Minibinder design against a molybdenum cofactor guanylyltransferase

This site on the molybdenum cofactor guanylyltransferase of a Xanthomonadales bacterium poses a mixed chemical problem. Aspartates and arginines sit among glycine, proline and leucine residues, so a binder must accommodate both signs of charge while covering nonpolar surface and exposed backbone.

Target sequence: MARRLYPAVLILAGGLGSRLGHVDKASLRLSDQPERSLLERALERYDRLGPLYVANGAHAAVDIGAARCLPDPPDVAPHSGPLAGVLAGLRQAHNDRLDALLVCPVDLLAPSAACLRALLQTLSCKLELDGVRASREGQPEPLVSAWRVSDTLLASALAELQSGQRSVRRWQARLSFNDELVQGSEAPWRNLNTPEDLLNWQRSRGAG

Starting design, a 67-residue minibinder: SLTVEEYMRAWYRDYKERGFEDPKEYVAELGEALKNGPEPPSPEAKEAYHQFRVLAYRGVLDEVVGQ

Predicted starting complex, target first:
Amino acid sequence: MARRLYPAVLILAGGLGSRLGHVDKASLRLSDQPERSLLERALERYDRLGPLYVANGAHAAVDIGAARCLPDPPDVAPHSGPLAGVLAGLRQAHNDRLDALLVCPVDLLAPSAACLRALLQTLSCKLELDGVRASREGQPEPLVSAWRVSDTLLASALAELQSGQRSVRRWQARLSFNDELVQGSEAPWRNLNTPEDLLNWQRSRGAG
Amino acid sequence: SLTVEEYMRAWYRDYKERGFEDPKEYVAELGEALKNGPEPPSPEAKEAYHQFRVLAYRGVLDEVVGQ
Repeated sequence: MARRLYPAVLILAGGLGSRLGHVDKASLRLSDQPERSLLERALERYDRLGPLYVANGAHAAVDIGAARCLPDPPDVAPHSGPLAGVLAGLRQAHNDRLDALLVCPVDLLAPSAACLRALLQTLSCKLELDGVRASREGQPEPLVSAWRVSDTLLASALAELQSGQRSVRRWQARLSFNDELVQGSEAPWRNLNTPEDLLNWQRSRGAG
Repeated sequence: SLTVEEYMRAWYRDYKERGFEDPKEYVAELGEALKNGPEPPSPEAKEAYHQFRVLAYRGVLDEVVGQ
């Protein structure tokens, strides 16, 4: 019988938009809903899954409401990327006595709350796994994932960062992770990483 | 200003007096009230809300705050 897991949701707001001219991606306000930043949209999208954490971003200029702002871990170099954000989230979830961490980056075309809930369900049913990540069209999405909170995983994250590892995908390869296929009922999602990505999104919505 | 504990006790009392059966519903309403208030919540209120919400999601609010 599956053990019930109590999750937090970590929203990775980091990655200064260097390809977007140093624009903080989390603070972007797009023409279809200009009253809400991408971060605010993510907070609303995942609010019902559990307590919300925000990492890897400039949080002082954005009202994150009830979400808990997570600074970079003090025992790793600042701006160490998404892996450092996951370590911060795992530590906070551990301190909050939560069993799992659902991870998702800030993005306009982000996975649904139901997608994250499905990853959590798989994790709850398979006690041998350290985590589950979404796979879409044969491509794993390391930052769309569910993680079991444990002392072992916390130690693993810190060891990776101290050895210079910054890739979540390569870290996951050293752990027990399953890929979970995300199919047809989910809107496609993609990262807005470049000015070209933003222009393509705007054209697809007719914001011309 | 109130401490974290004073906020949590006041909100627990309010939650019980208003007869919510699901503490997560109370937490959602409380979050909207703090967001829509005339002033930003204090650091103590923000911390208390975080802790209260975590306890509600864990299903242990009665055991931890209601003692």

All structures and binding outcomes here are computed predictions, not measurements. The binder initially meets the target through its third helix. Each candidate modifies the working design, meaning the best so far. Residues are the binder's unless assigned to the target.

Candidate 1. Val54 to Trp replaces a helix 3 residue resting on target Pro51 and Asp96. Next to the working design, this variant is predicted to bind far worse. No reliable bound arrangement emerges, probably because the indole is too large for the space valine fills.

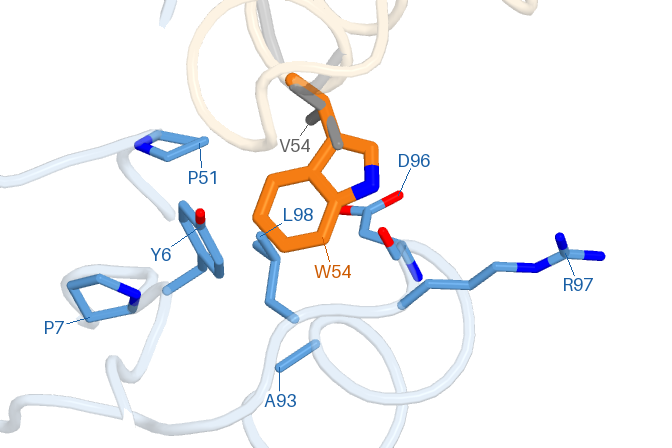
Val54 to Trp, overlaid on the earlier pose, with the old side chain gray, the new one orange and target residues, including Pro51 and Asp96, blue. Throughout, dashed lines are the polar contacts of just the one model drawn; a bond that most other predictions lack is treated as absent in the text.

Candidate 2. Arg53 to Glu reverses a charge in helix 3. The arginine forms a salt bridge with target Asp47, hydrogen-bonds to the target backbone at Asp47 and Gly50, and lies against target Pro51. Carrying glutamate, the binder is expected to bind worse. Its placement is uncertain, but a carboxylate would plausibly repel the aspartate and cannot donate those hydrogen bonds.

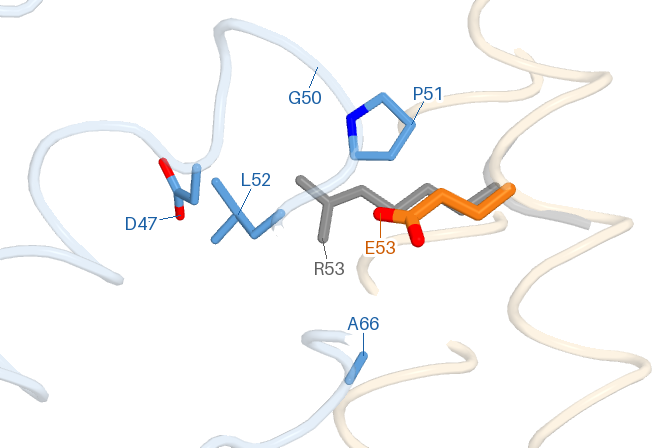
Arg53 to Glu beside target Asp47, Gly50 and Pro51.

Candidate 3. His50 to Glu, Arg53 to Asn and Val54 to Lys alter both positions above, plus a histidine hydrogen-bonded to target Arg68 and Asp96. Following these replacements, the target is predicted to be bound far more weakly. No dependable pose results, and the three effects cannot be separated.

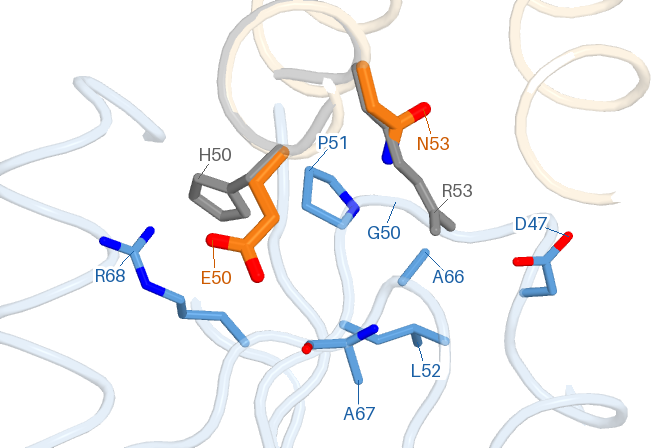
Arg53 to Asn and His50 to Glu, overlaid on the earlier pose near target Asp47 and Arg68.

Candidate 4. Lys24 to Arg changes a helix 2 residue with no lasting target contact. The computed consequence is that binding improves, and the replacement is kept. Arg24 lies near target Arg4, and Tyr57 gains packing against target Arg48. That packing may help, but the approach of two positive charges does not explain the gain.

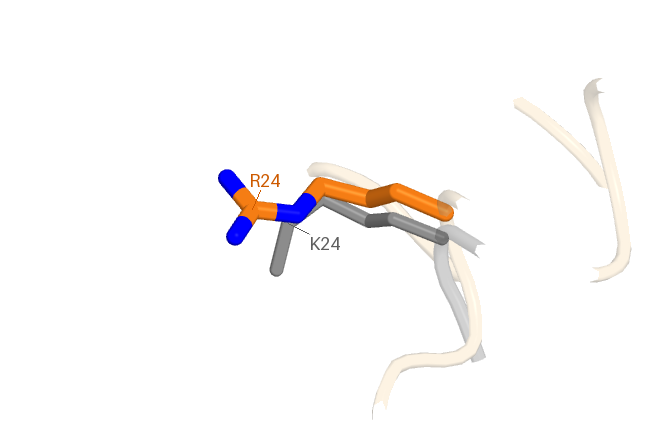
Lys24 to Arg, with no target residue close enough to draw.

Candidate 5. Val54 to Tyr, Tyr57 to Gln and Arg58 to Ser alter the later turns of helix 3. Val54 touches target Pro51, Asp96 and Leu98, while Arg58 rests on target Arg97 and Leu98. Tyr57 covers target Arg48 through Pro51 and hydrogen-bonds to the backbone of target Asp47. Against the working design, modelled binding is far worse. The binder finds no clear placement, possibly through lost packing and crowding at position 54.

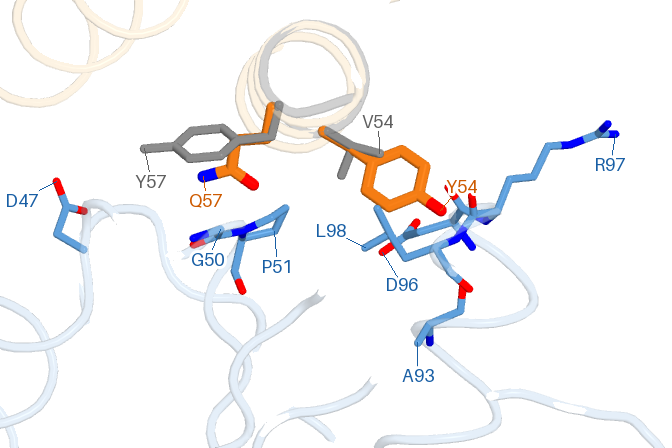
Tyr57 to Gln and Val54 to Tyr, overlaid on the earlier pose near target Pro51 and Asp96.

Candidate 6. Gly31 to Lys in helix 2 accompanies Pro43 to Ala and Arg53 to Lys in helix 3. Of the old residues, only Arg53 has steady partners, target Asp47, Gly50 and Pro51. Carrying all three, the binder is predicted to bind far better and becomes the working design. Lys31 packs and forms a salt bridge with target Asp47, Lys53 preserves the arginine's contacts, and Ala43 stays off the interface. Lys35 gains a salt bridge to target Glu44, while Tyr57 loses its backbone hydrogen bond. The added charge pairs may explain the gain, though no replacement can be credited alone.

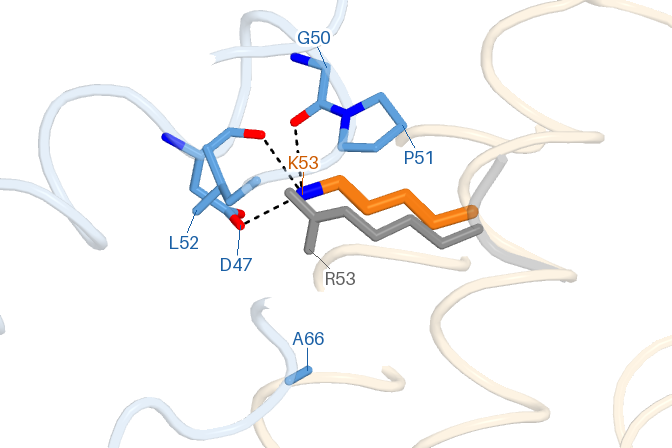
Arg53 to Lys beside target Asp47, Gly50 and Pro51.

Candidate 7. Arg58 to His shortens a side chain that lies on target Leu98 and, despite their like charge, target Arg97. Following this replacement, the target is expected to be held far less tightly. His58 meets target Tyr6 instead, and His50 gains packing on target Asp96, but the Lys35 salt bridge and Tyr57's contact with target Pro51 disappear. Histidine may lack the reach to keep the helix seated as before.

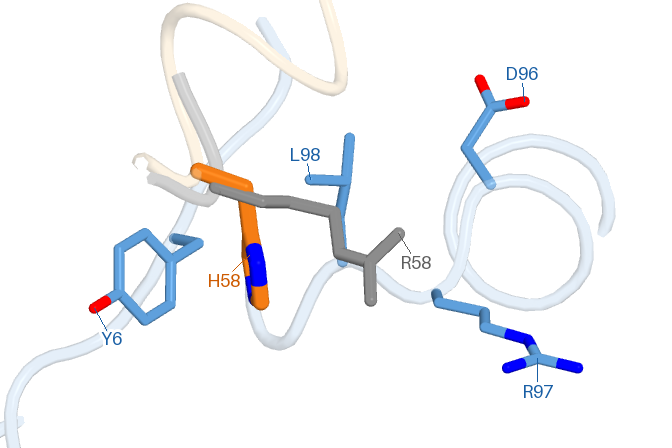
Arg58 to His among target Tyr6, Arg97 and Leu98.

Candidate 8. Arg58 to Tyr puts a larger ring where arginine meets target Arg97 and Leu98. The modelled consequence is that binding worsens sharply. No trustworthy pose emerges, suggesting that a rigid ring substitutes poorly for the flexible, charged chain.

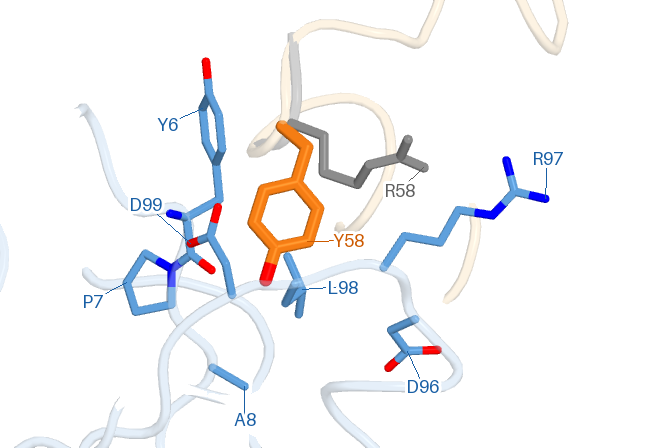
Arg58 to Tyr, overlaid on the earlier pose near target Tyr6, Arg97 and Leu98.

Candidate 9. Tyr49 to His, His50 to Tyr and Lys53 to Phe replace helix 3 residues whose target partners include Ala66, Arg68 and Asp47, respectively. Next to the working design, this variant is predicted to bind far worse. Its position is unresolved. Phenylalanine cannot make lysine's polar bonds, which may contribute alongside the other changes.

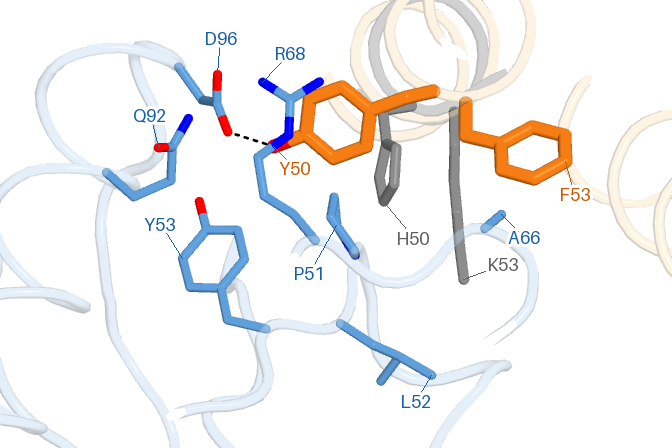
His50 to Tyr and Lys53 to Phe near target Pro51, Arg68 and Asp96.

Candidate 10. Ala45 to Val enlarges a helix 3 residue with no persistent target contact. Carrying valine, the binder is computed to bind better, and the replacement is carried forward. Val45 also stays off the target, while His50 gains packing on target Asp96. A small shift of the helix is possible, but the contacts offer no direct explanation.

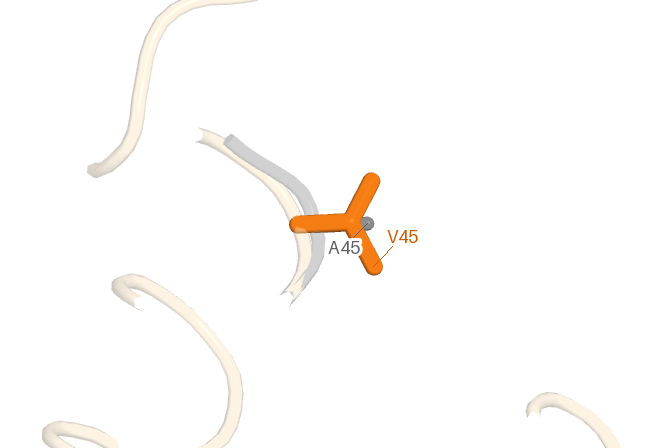
Ala45 to Val, with no target residue within drawing range.

Candidate 11. Glu47 to Asp shortens the helix 3 acid paired with target Arg68. Following this replacement, the target is expected to be bound about as well as before, and Glu47 stays. The salt bridge survives, suggesting that either length reaches the arginine.

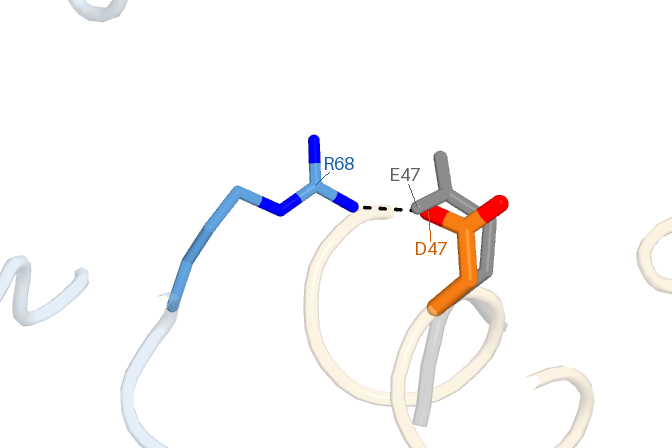
Binder Glu47 to Asp beside target Arg68.

Candidate 12. Lys31 to Ser, Tyr57 to Phe and Arg58 to Lys change the respective partners of target Asp47, target Arg48 through Pro51, and target Arg97 and Leu98. The predicted consequence is that binding worsens. Ser31 only grazes target Asp47, and Phe57 misses target Pro51. Lys58 touches target Tyr6 and Leu98 and hydrogen-bonds to the backbone of target Arg97, while Lys53 gains packing on target Gly50. The lost salt bridge is a plausible cause, though it is not isolated.

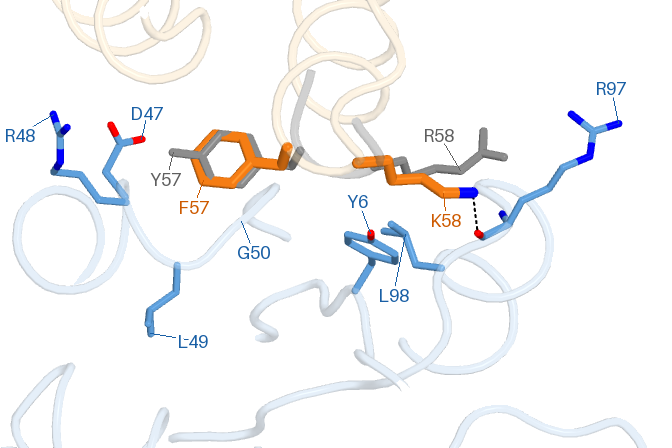
Tyr57 to Phe and Arg58 to Lys near target Arg48, Arg97 and Leu98.

Candidate 13. Lys46 to Ala trims a residue that only brushes target Gly65, while Lys53 to Asp and Arg58 to Phe replace partners of target Asp47 and Leu98, respectively. Compared with the working design, computed binding is far weaker. No settled pose appears, consistent with the earlier results for an acid at 53 and a ring at 58.

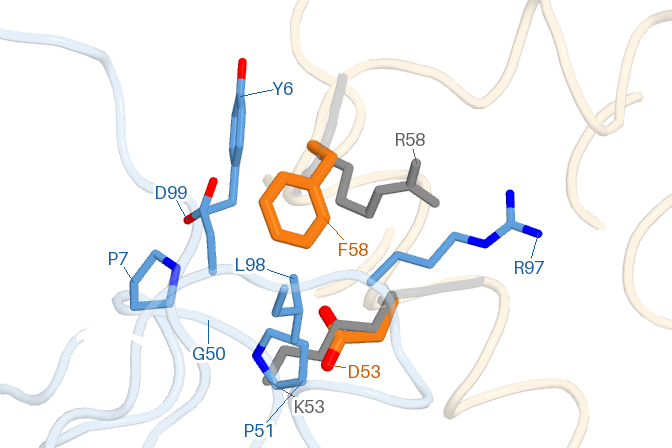
Arg58 to Phe and Lys53 to Asp, overlaid on the earlier pose near target Pro51 and Leu98.

Candidate 14. Lys53 to Tyr removes the amine that engages the charge of target Asp47 and the nearby target backbone. Carrying tyrosine, the binder is predicted to bind far worse. The backbone hydrogen bonds and packing on target Pro51 persist, but this position's salt bridge goes, as does packing of Lys31 on target Asp47 and of His50 on the target's own Tyr53. Hydrogen bonding apparently cannot make up for lost charge and added bulk.

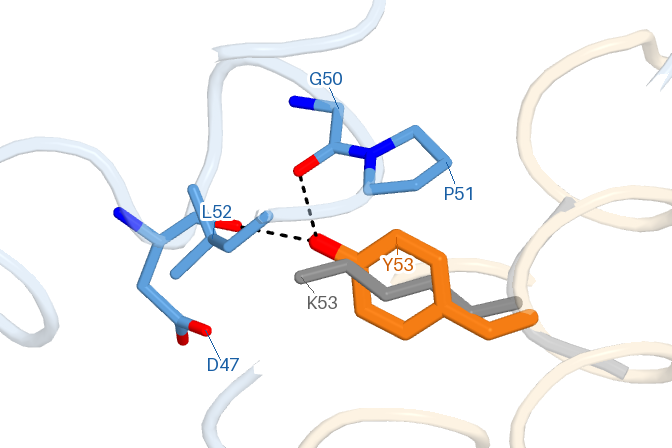
Binder Lys53 to Tyr beside target Asp47, Gly50 and Pro51.

Candidate 15. Glu5 to Lys and Met8 to Leu in helix 1 join Gly37 to Ser in a loop, all at positions without steady target contact. Following these replacements, modelled binding is about unchanged, and none is kept. The new residues also stay off the interface, which probably explains the result.

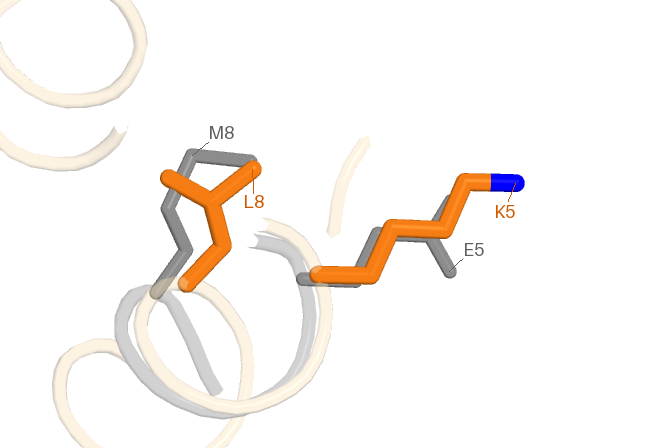
Glu5 to Lys and Met8 to Leu, with no target residue near enough to show.

Candidate 16. Arg58 to Leu removes the positive charge lying against target Arg97 and Leu98. The expected consequence is that binding worsens greatly. Leu58 touches target Tyr6 and Leu98 but leaves target Arg97, while Lys31 and Lys46 gain packing on target Ala66 and Gly65, respectively. Arginine's long reach seems to be worth more than any relief from repulsion.

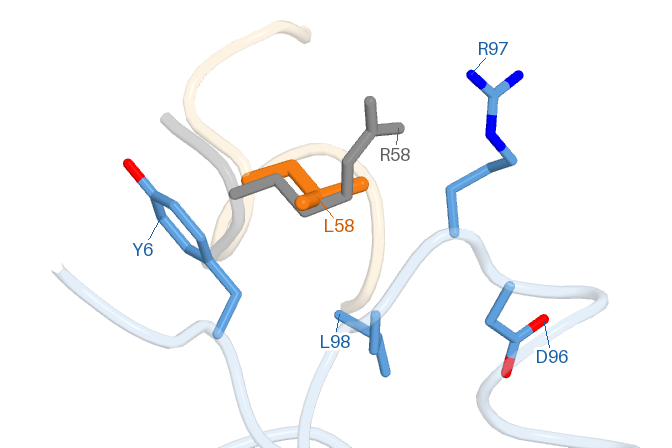
Arg58 to Leu among target Tyr6, Arg97 and Leu98.

The best design overall is candidate 10, which carries Lys24 to Arg, Gly31 to Lys, Pro43 to Ala, Ala45 to Val and Arg53 to Lys. It is predicted to bind far better than the start, with a confidently modelled interface in which Glu25 and Ala28 of helix 2 also meet target Arg48.

Final sequence: SLTVEEYMRAWYRDYKERGFEDPREYVAELKEALKNGPEPPSAEVKEAYHQFKVLAYRGVLDEVVGQ

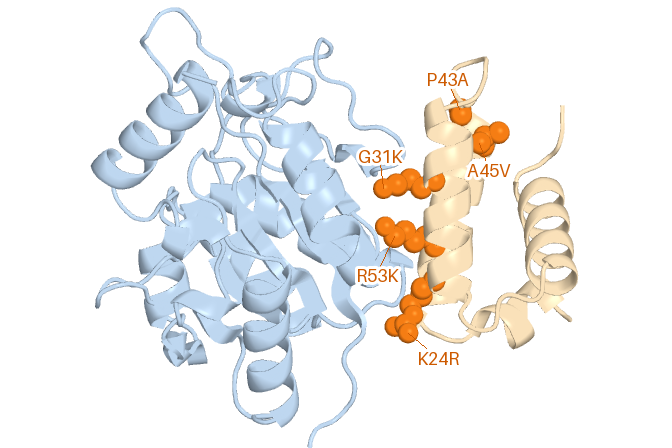
The final complex, with the target pale blue, the binder pale orange and side chains that differ from the start as orange spheres.

The predictions favor an interface carried by helix 3 and supported by helix 2. Position 53 does best with a flexible cation that engages target Asp47 and the nearby backbone, with Lys31 supplying a second salt bridge. Position 58 favors arginine, even beside target Arg97, and position 54 favors compact valine. Either acid at binder position 47 pairs with target Arg68. Tyr49, His50 and Tyr57 provide packing, although none is tested alone, and Arg24 and Val45 seem to help indirectly. The predictions disfavor an acid or ring at 53, a bulky aromatic at 54, and a ring or leucine at 58.